# Side-chain substitutions in a minibinder for NrdH-redoxin

The target is NrdH-redoxin: MQERQTAAIVMYTTDWCPDCWRAKEIMKAMQVPYTEVNIIHDEEAAEEVIRLNNGYRSVPTIVFPDGTVLTEPNTTTLVHKLQSLQ

The starting binder is: NKEELIEIIKILVKIFKDAKFAKGIPSSGGSDEDIMFYYFIVQLAYENNYSVEEVIELYKELAKEQ

Folding the sequences together gives this model.
């Protein structure tokens, strides 16, 4: 019903985004699967990022199945969150 | 704490596979991967209140173990 969340992690990104590249490399190195959504040419995805971030187009924005949203997480924060899932 | 930093650095060792990174080569004049290596190191140092030099030394130690 209202539990429409998937088990998949979604990462919103843009092109030429060093922080996005960093987050993707961490996810890959920790073998955590995710779906990348590039917002450059996807207005609906960009609007979702804005909604999640109180009006800002902040990337990377990472949405977890438990409802947690990490916005521009630093390396320590992201690793800790991913470890909690394993 | 230092244990958490060590675990994170081990992840960086998996990301940066070129043997030059075990020597802690700075990004100056290097490839995009060199720049990203330095970016990771500097950010991690900042996040954990360590000097860049301390993080590079830990990285080099852990990279030798791999």
């Amino acid at each position: 019903m209202q539990e429409r969340q998937t088990a998949a992690i979604v990462m919103y990104t843009t092109d030429w985004c060093p922080d996005c590249w960093r987050a993707k490399e961490i996810m890959k190195a920790m073998q955590v699967p995710y779906t990348e959504v590039n917002i450059i040419h996807d207005e609906e995805a960009a609007e979702e990022v804005i909604r999640l971030n109180n009006g800002y187009r902040s990337v990377p924005t990472i949405v977890f199945p438990d409802g947690t949203v990490l916005t521009e997480p630093n390396t320590t924060t992201l690793v800790h969150k991913l470890q909690s899932l394993q | 704490n230092k244990e958490e930093l060590i675990e994170i650095i081990k992840i960086l060792v998996k990301i940066f596979k070129d043997a030059k990174f075990a020597k802690g080569i700075p990004s100056s004049g290097g490839s995009d991967e060199d720049i990203m290596f330095y970016y990771f190191i500097v950010q991690l140092a900042y996040e954990n209140n360590y000097s860049v030099e301390e993080v590079i030394e830990l990285y080099k130690e852990l990279a030798k173990e791999q």

All structures and binding effects described here are computational predictions, and none comes from an experimental measurement.

1. The first design combines K14M in binder helix 1 with M36W in helix 3, and predicted affinity decreases. In the starting binder, Lys14 only grazes target Ala29, while Met36 lies against target Pro18 and Trp21. The new design cannot be placed reliably on the target, so its contacts are unknown. A rigid indole may fit less easily than flexible methionine, although either substitution could be responsible. Neither is kept.

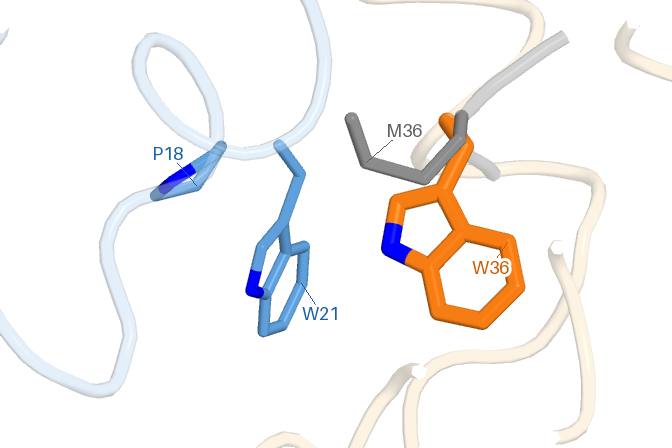
Binder substitution M36W is shown with the old side chain in gray, the new one in orange, and target Pro18 and Trp21 in blue. Each close-up shows one of several predicted models, with close polar atoms joined by dashes; only those that persist from model to model count as bonds in the text.

2. With I11K and I15V, both in helix 1, predicted affinity is far lower than at the start. Binder Ile11 normally rests on target Met30 and Val79, and Ile15 on target Glu25, Ile26 and Ala29. No dependable binding arrangement emerges. Lysine probably brings an unwelcome charge to a nonpolar patch, while the shorter valine may leave a gap. Both substitutions are discarded.

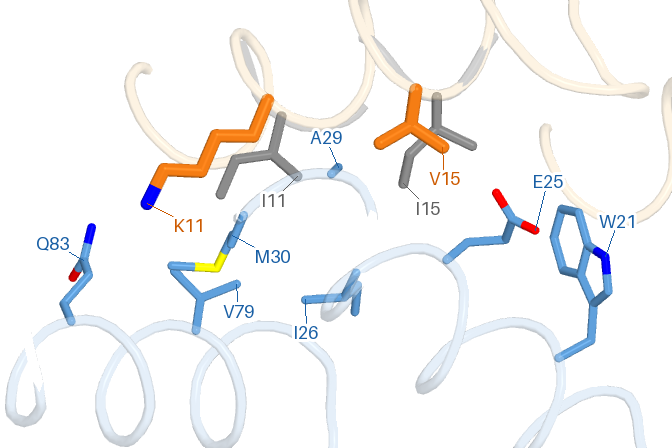
I11K and I15V are overlaid on the earlier pose, with target residues including Ile26, Ala29, Met30 and Val79.

3. Pairing I11K with N48L gives a much poorer predicted binder than the starting design, which is retained. Besides placing a charge where Ile11 meets target Met30 and Val79, this design replaces Asn48 in helix 3, which hydrogen-bonds to target Thr76. The new contacts are uncertain, but a leucine side chain cannot make that bond.

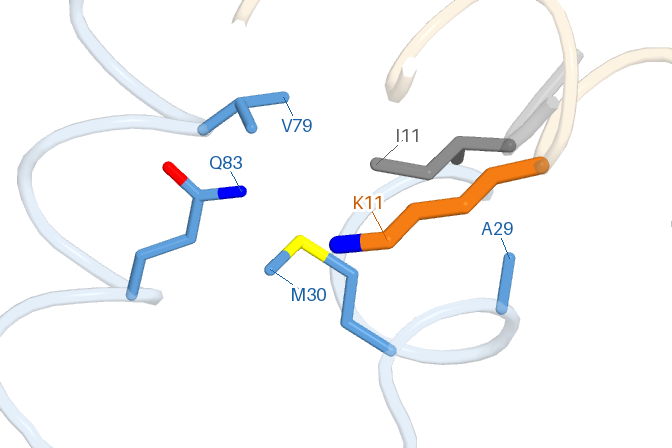
I11K is superimposed on the earlier pose beside target Ala29, Met30, Val79 and Gln83.

4. Q43D in helix 3 and V52T in helix 4 leave predicted affinity essentially unchanged. Where binder Gln43 only brushes target Arg22, Asp43 forms a salt bridge, and binder Tyr39 also settles against that arginine. Position 52 has no persistent target contact before or after. The cost of stripping water from the charged groups may offset their attraction. The starting sequence remains the best design so far.

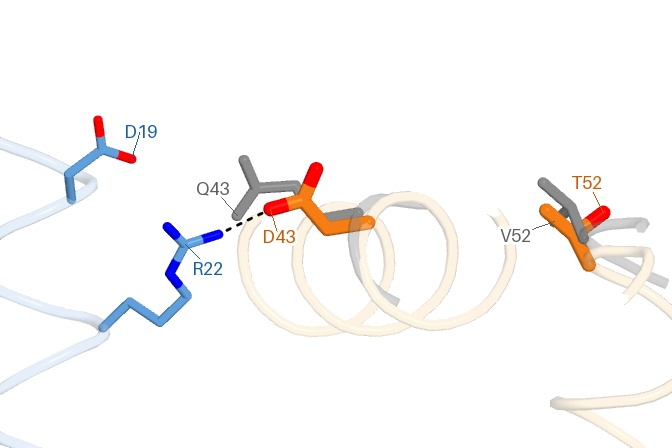
Q43D and V52T are shown with target Asp19 and Arg22.

5. When helix 3 receives F40P and E47R, predicted affinity decreases sharply. Binder Phe40 originally nestles against target Trp21, Arg22 and Ile26. Binder Glu47 touches target Asn74 and Thr75, and hydrogen-bonds to the backbone of Thr75 and Thr76 and to the Thr76 side chain. The design has no reliable placement and is dropped. Proline may distort the helix as well as remove the aromatic ring, and arginine cannot accept hydrogen bonds as a carboxylate does.

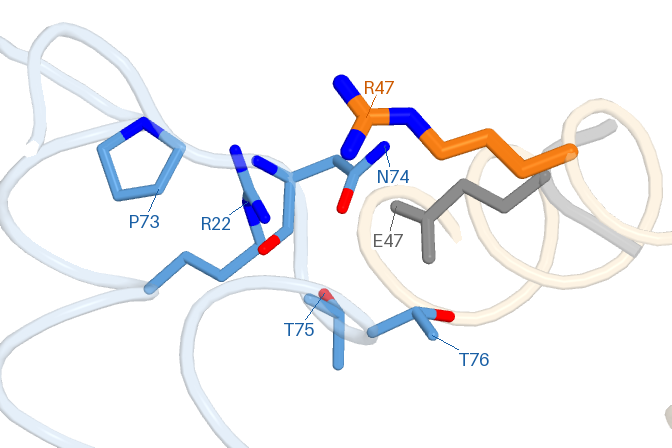
E47R is laid over the earlier pose near target Asn74, Thr75 and Thr76.

6. The design carrying I15N and E47Q is far inferior by the score, and the starting design stands. With the bound arrangement unresolved, the reasons can only be inferred. Asparagine puts a polar amide where Ile15 meets target Ile26 and Ala29. Glutamine preserves the length of Glu47 but loses its charge, which may weaken the hydrogen bonds to target Thr75 and Thr76.

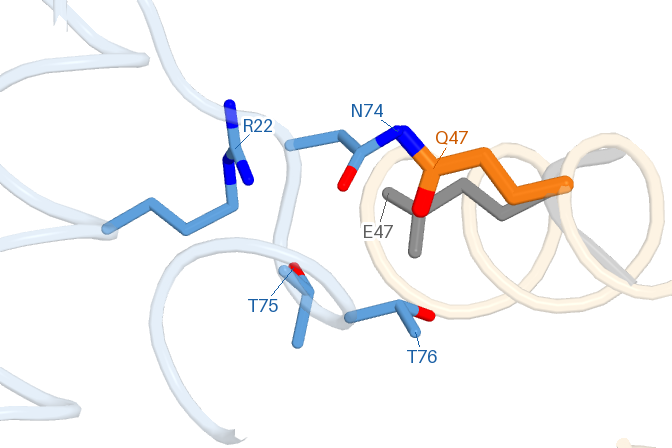
E47Q is overlaid on the earlier pose with target Arg22, Asn74, Thr75 and Thr76.

7. F40G together with E47D also makes predicted affinity much lower, and neither is adopted. The complex is too uncertain to assign new contacts. Glycine removes the ring that covers target Trp21, Arg22 and Ile26, and it tends to destabilize helices. Aspartate keeps the charge of Glu47 but may be too short to reach the backbone of target Thr75 and Thr76.

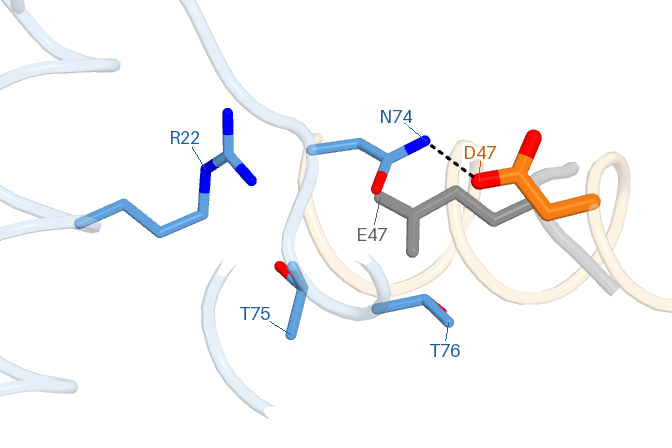
E47D appears beside target Arg22, Asn74, Thr75 and Thr76.

8. Introducing I11Y and Q43W produces a far poorer predicted binder, so the starting sequence is still the best design so far. No trustworthy pose is found. Tyrosine may be too bulky or polar for the place Ile11 occupies on target Met30 and Val79. Tryptophan could crowd target Arg22, which binder Gln43 touches only lightly.

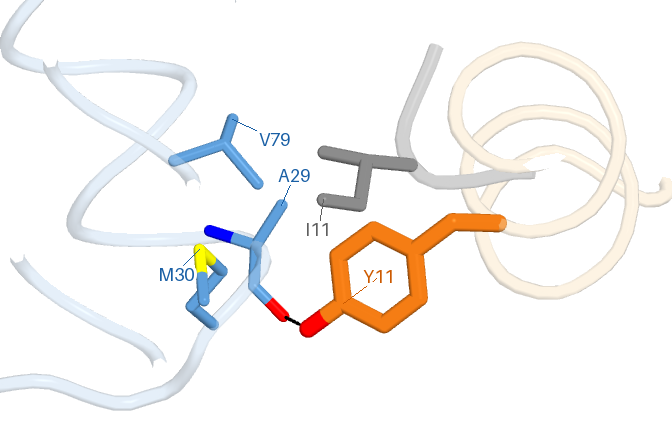
I11Y is shown with target Ala29, Met30 and Val79.

9. With K14I and F40W, predicted affinity increases greatly. Binder Ile14 rests against target Ala29, which lysine only grazed. Binder Trp40 preserves the contacts of phenylalanine with target Trp21, Arg22 and Ile26, and adds a hydrogen bond to target Thr75. Isoleucine plausibly extends the nonpolar face of helix 1, while indole offers both a broad surface and an NH donor. Their contributions cannot be separated, and both are carried forward in the new best design so far.

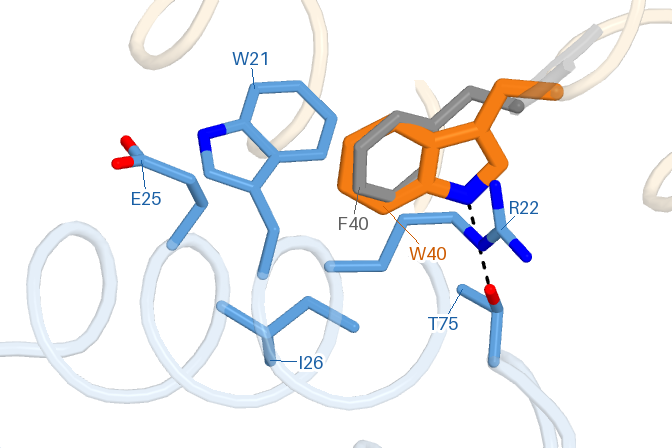
F40W is shown among target Trp21, Arg22, Glu25, Ile26 and Thr75.

10. Adding F16Y and W40I to design 9 makes predicted affinity far lower. Binder Phe16, in helix 1, touches target Trp21 at the start but has no lasting target contact in design 9, so contacts say little about its replacement. Isoleucine at position 40 lacks both the broad ring and the donor for target Thr75, a plausible source of the loss. The binding arrangement is uncertain, and the pair is discarded.

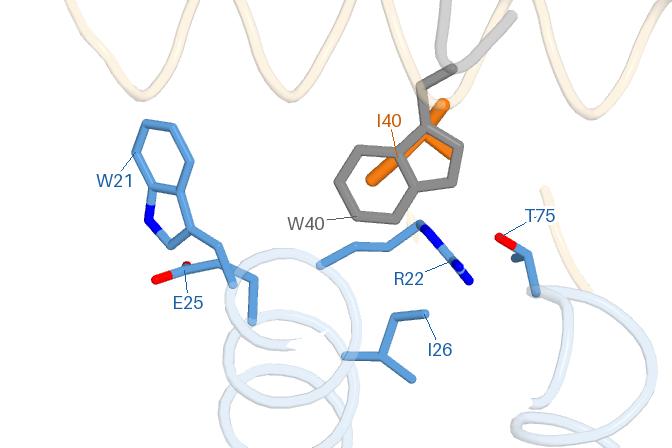
W40I appears with target Trp21, Arg22, Glu25, Ile26 and Thr75.

11. A design with W40Y and E47L is far inferior to design 9 by the score and is set aside. Its contacts cannot be established, but both of the original binder residues hydrogen-bond to target Thr75. Leucine has no polar side-chain group, and tyrosine holds its donor in a different position from tryptophan, so both bonds may be lost.

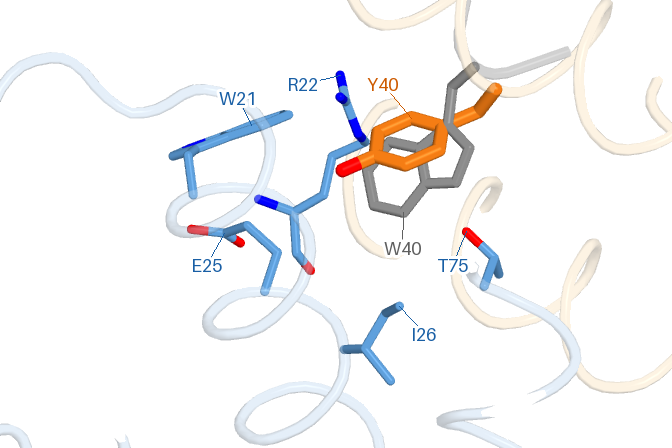
W40Y is superimposed on the earlier pose near target Trp21, Arg22, Ile26 and Thr75.

12. Predicted affinity decreases steeply with F21K in helix 2 and W40I. Binder Phe21 lies against target Trp21, whereas Lys21 makes no sustained target contact. Ile40 still touches target Arg22 but gives up Trp21, Ile26 and the hydrogen bond to Thr75. Elsewhere, binder Ile15 loses target Ala29, while binder Met36 and Glu47 gain packing against target Pro18 and Thr76, respectively. These gains apparently cannot make up for the missing aromatic contacts, and design 9 is retained.

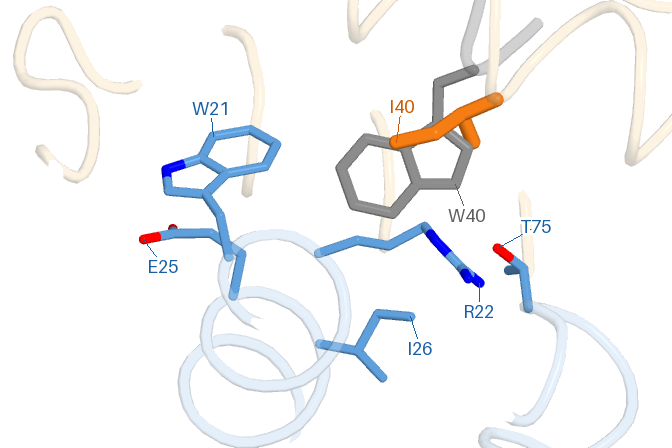
W40I is drawn alongside target Trp21, Arg22, Ile26 and Thr75.

13. I15K combined with E47Y yields a much poorer predicted binder than design 9, and neither is kept. The design cannot be positioned with confidence. Lysine might pair with target Glu25, but it replaces the branched nonpolar group that lies against that residue and Ala29. Tyrosine is probably a poor substitute for the carboxylate that engages target Thr75 and Thr76.

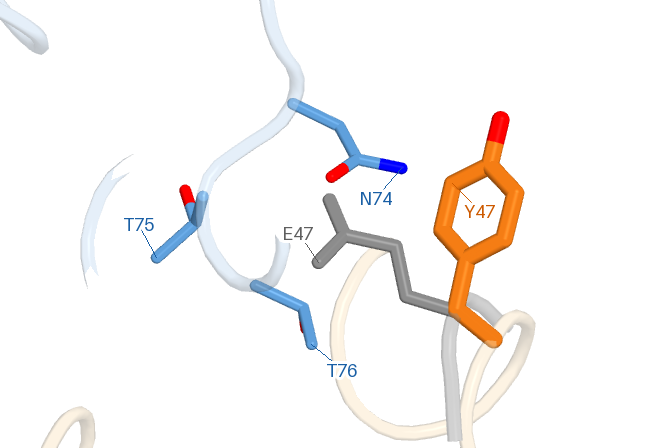
E47Y is laid over the earlier pose beside target Asn74, Thr75 and Thr76.

14. With W40Y and E65Q, predicted affinity is again far lower, leaving design 9 in place. Binder Glu65, in helix 4, has no regular target contact, so W40Y is the likelier cause, although it is not tested alone and the new pose is unreliable. An aromatic ring with a donor may not suffice if its shape cannot cover target Trp21, Arg22 and Ile26 while also reaching Thr75.

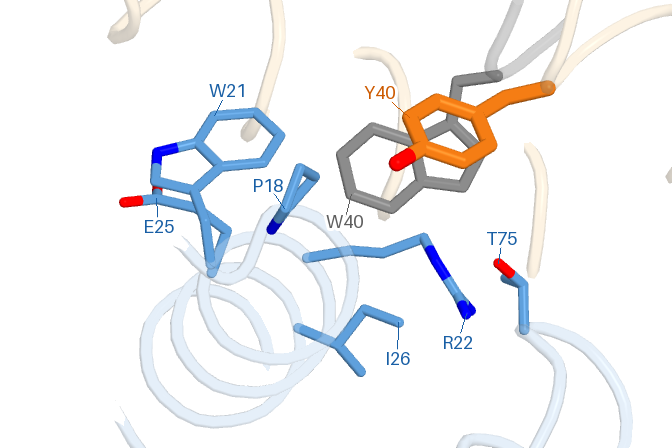
W40Y is shown with target residues including Trp21, Arg22, Ile26 and Thr75.

15. The substitutions I11Q and F21I make the design far inferior by the score, and both are dropped. No clear binding arrangement emerges. Glutamine, like lysine and tyrosine before it, brings a polar group to the site facing target Met30 and Val79, which suggests a preference for a purely nonpolar side chain. Removing the ring of binder Phe21 may also cost contact with target Trp21.

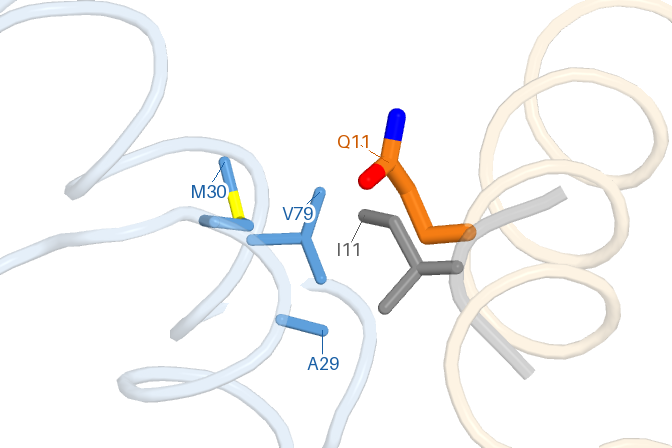
I11Q appears beside target Ala29, Met30 and Val79.

16. With E4D in helix 1 and V52T, predicted affinity increases over design 9. Binder Glu4 lies against target His80 and hydrogen-bonds to it, whereas the shorter Asp4 hardly reaches it. Neither valine nor threonine at position 52 contacts the target consistently. The contacts therefore do not explain the gain, and since V52T otherwise appears only with Q43D, neither substitution can be credited alone. Both are kept.

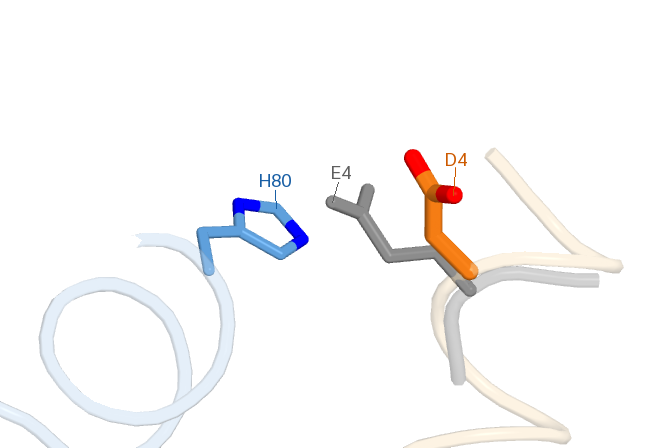
E4D is shown with target His80.

Design 16 is the best overall. It carries E4D, K14I, F40W and V52T, has a confidently modelled interface, and is a far better predicted binder than the starting design.

Its sequence is: NKEDLIEIIKILVIIFKDAKFAKGIPSSGGSDEDIMFYYWIVQLAYENNYSTEEVIELYKELAKEQ

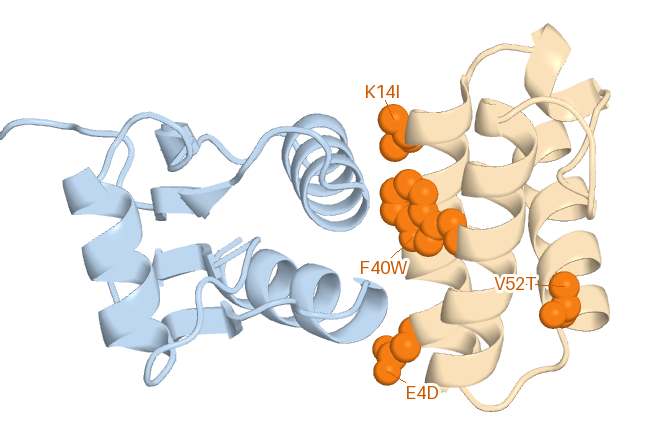
The final complex shows the target in pale blue and the binder in pale orange, with the side chains from E4D, K14I, F40W and V52T as orange spheres.

For this target, the predictions favor an interface carried by binder helices 1 and 3. Helix 1 presents a nonpolar ridge: Ile8 meets target Thr76 and Val79, Ile11 meets target Met30 and Val79, and Ile14 and Ile15 cover the area around target Ala29. On helix 3, Met36 and Phe37 lie against target Trp21, and Leu44 against target Thr75. Tryptophan is favored at binder position 40, where it combines broad packing with a hydrogen bond to target Thr75. Binder Glu47 supplies a long, charged acceptor for the backbone of target Thr75 and Thr76, and binder Asn48 adds a hydrogen bond to the latter.

The predictions disfavor designs with polar or charged residues at binder positions 11 and 15, a shorter side chain at 15, smaller replacements for Trp40 or Phe21, or any tested replacement for Glu47. These lessons are inferred from paired substitutions. An added salt bridge to target Arg22 does not guarantee higher predicted affinity, and the hydrogen bond to target His80 appears dispensable.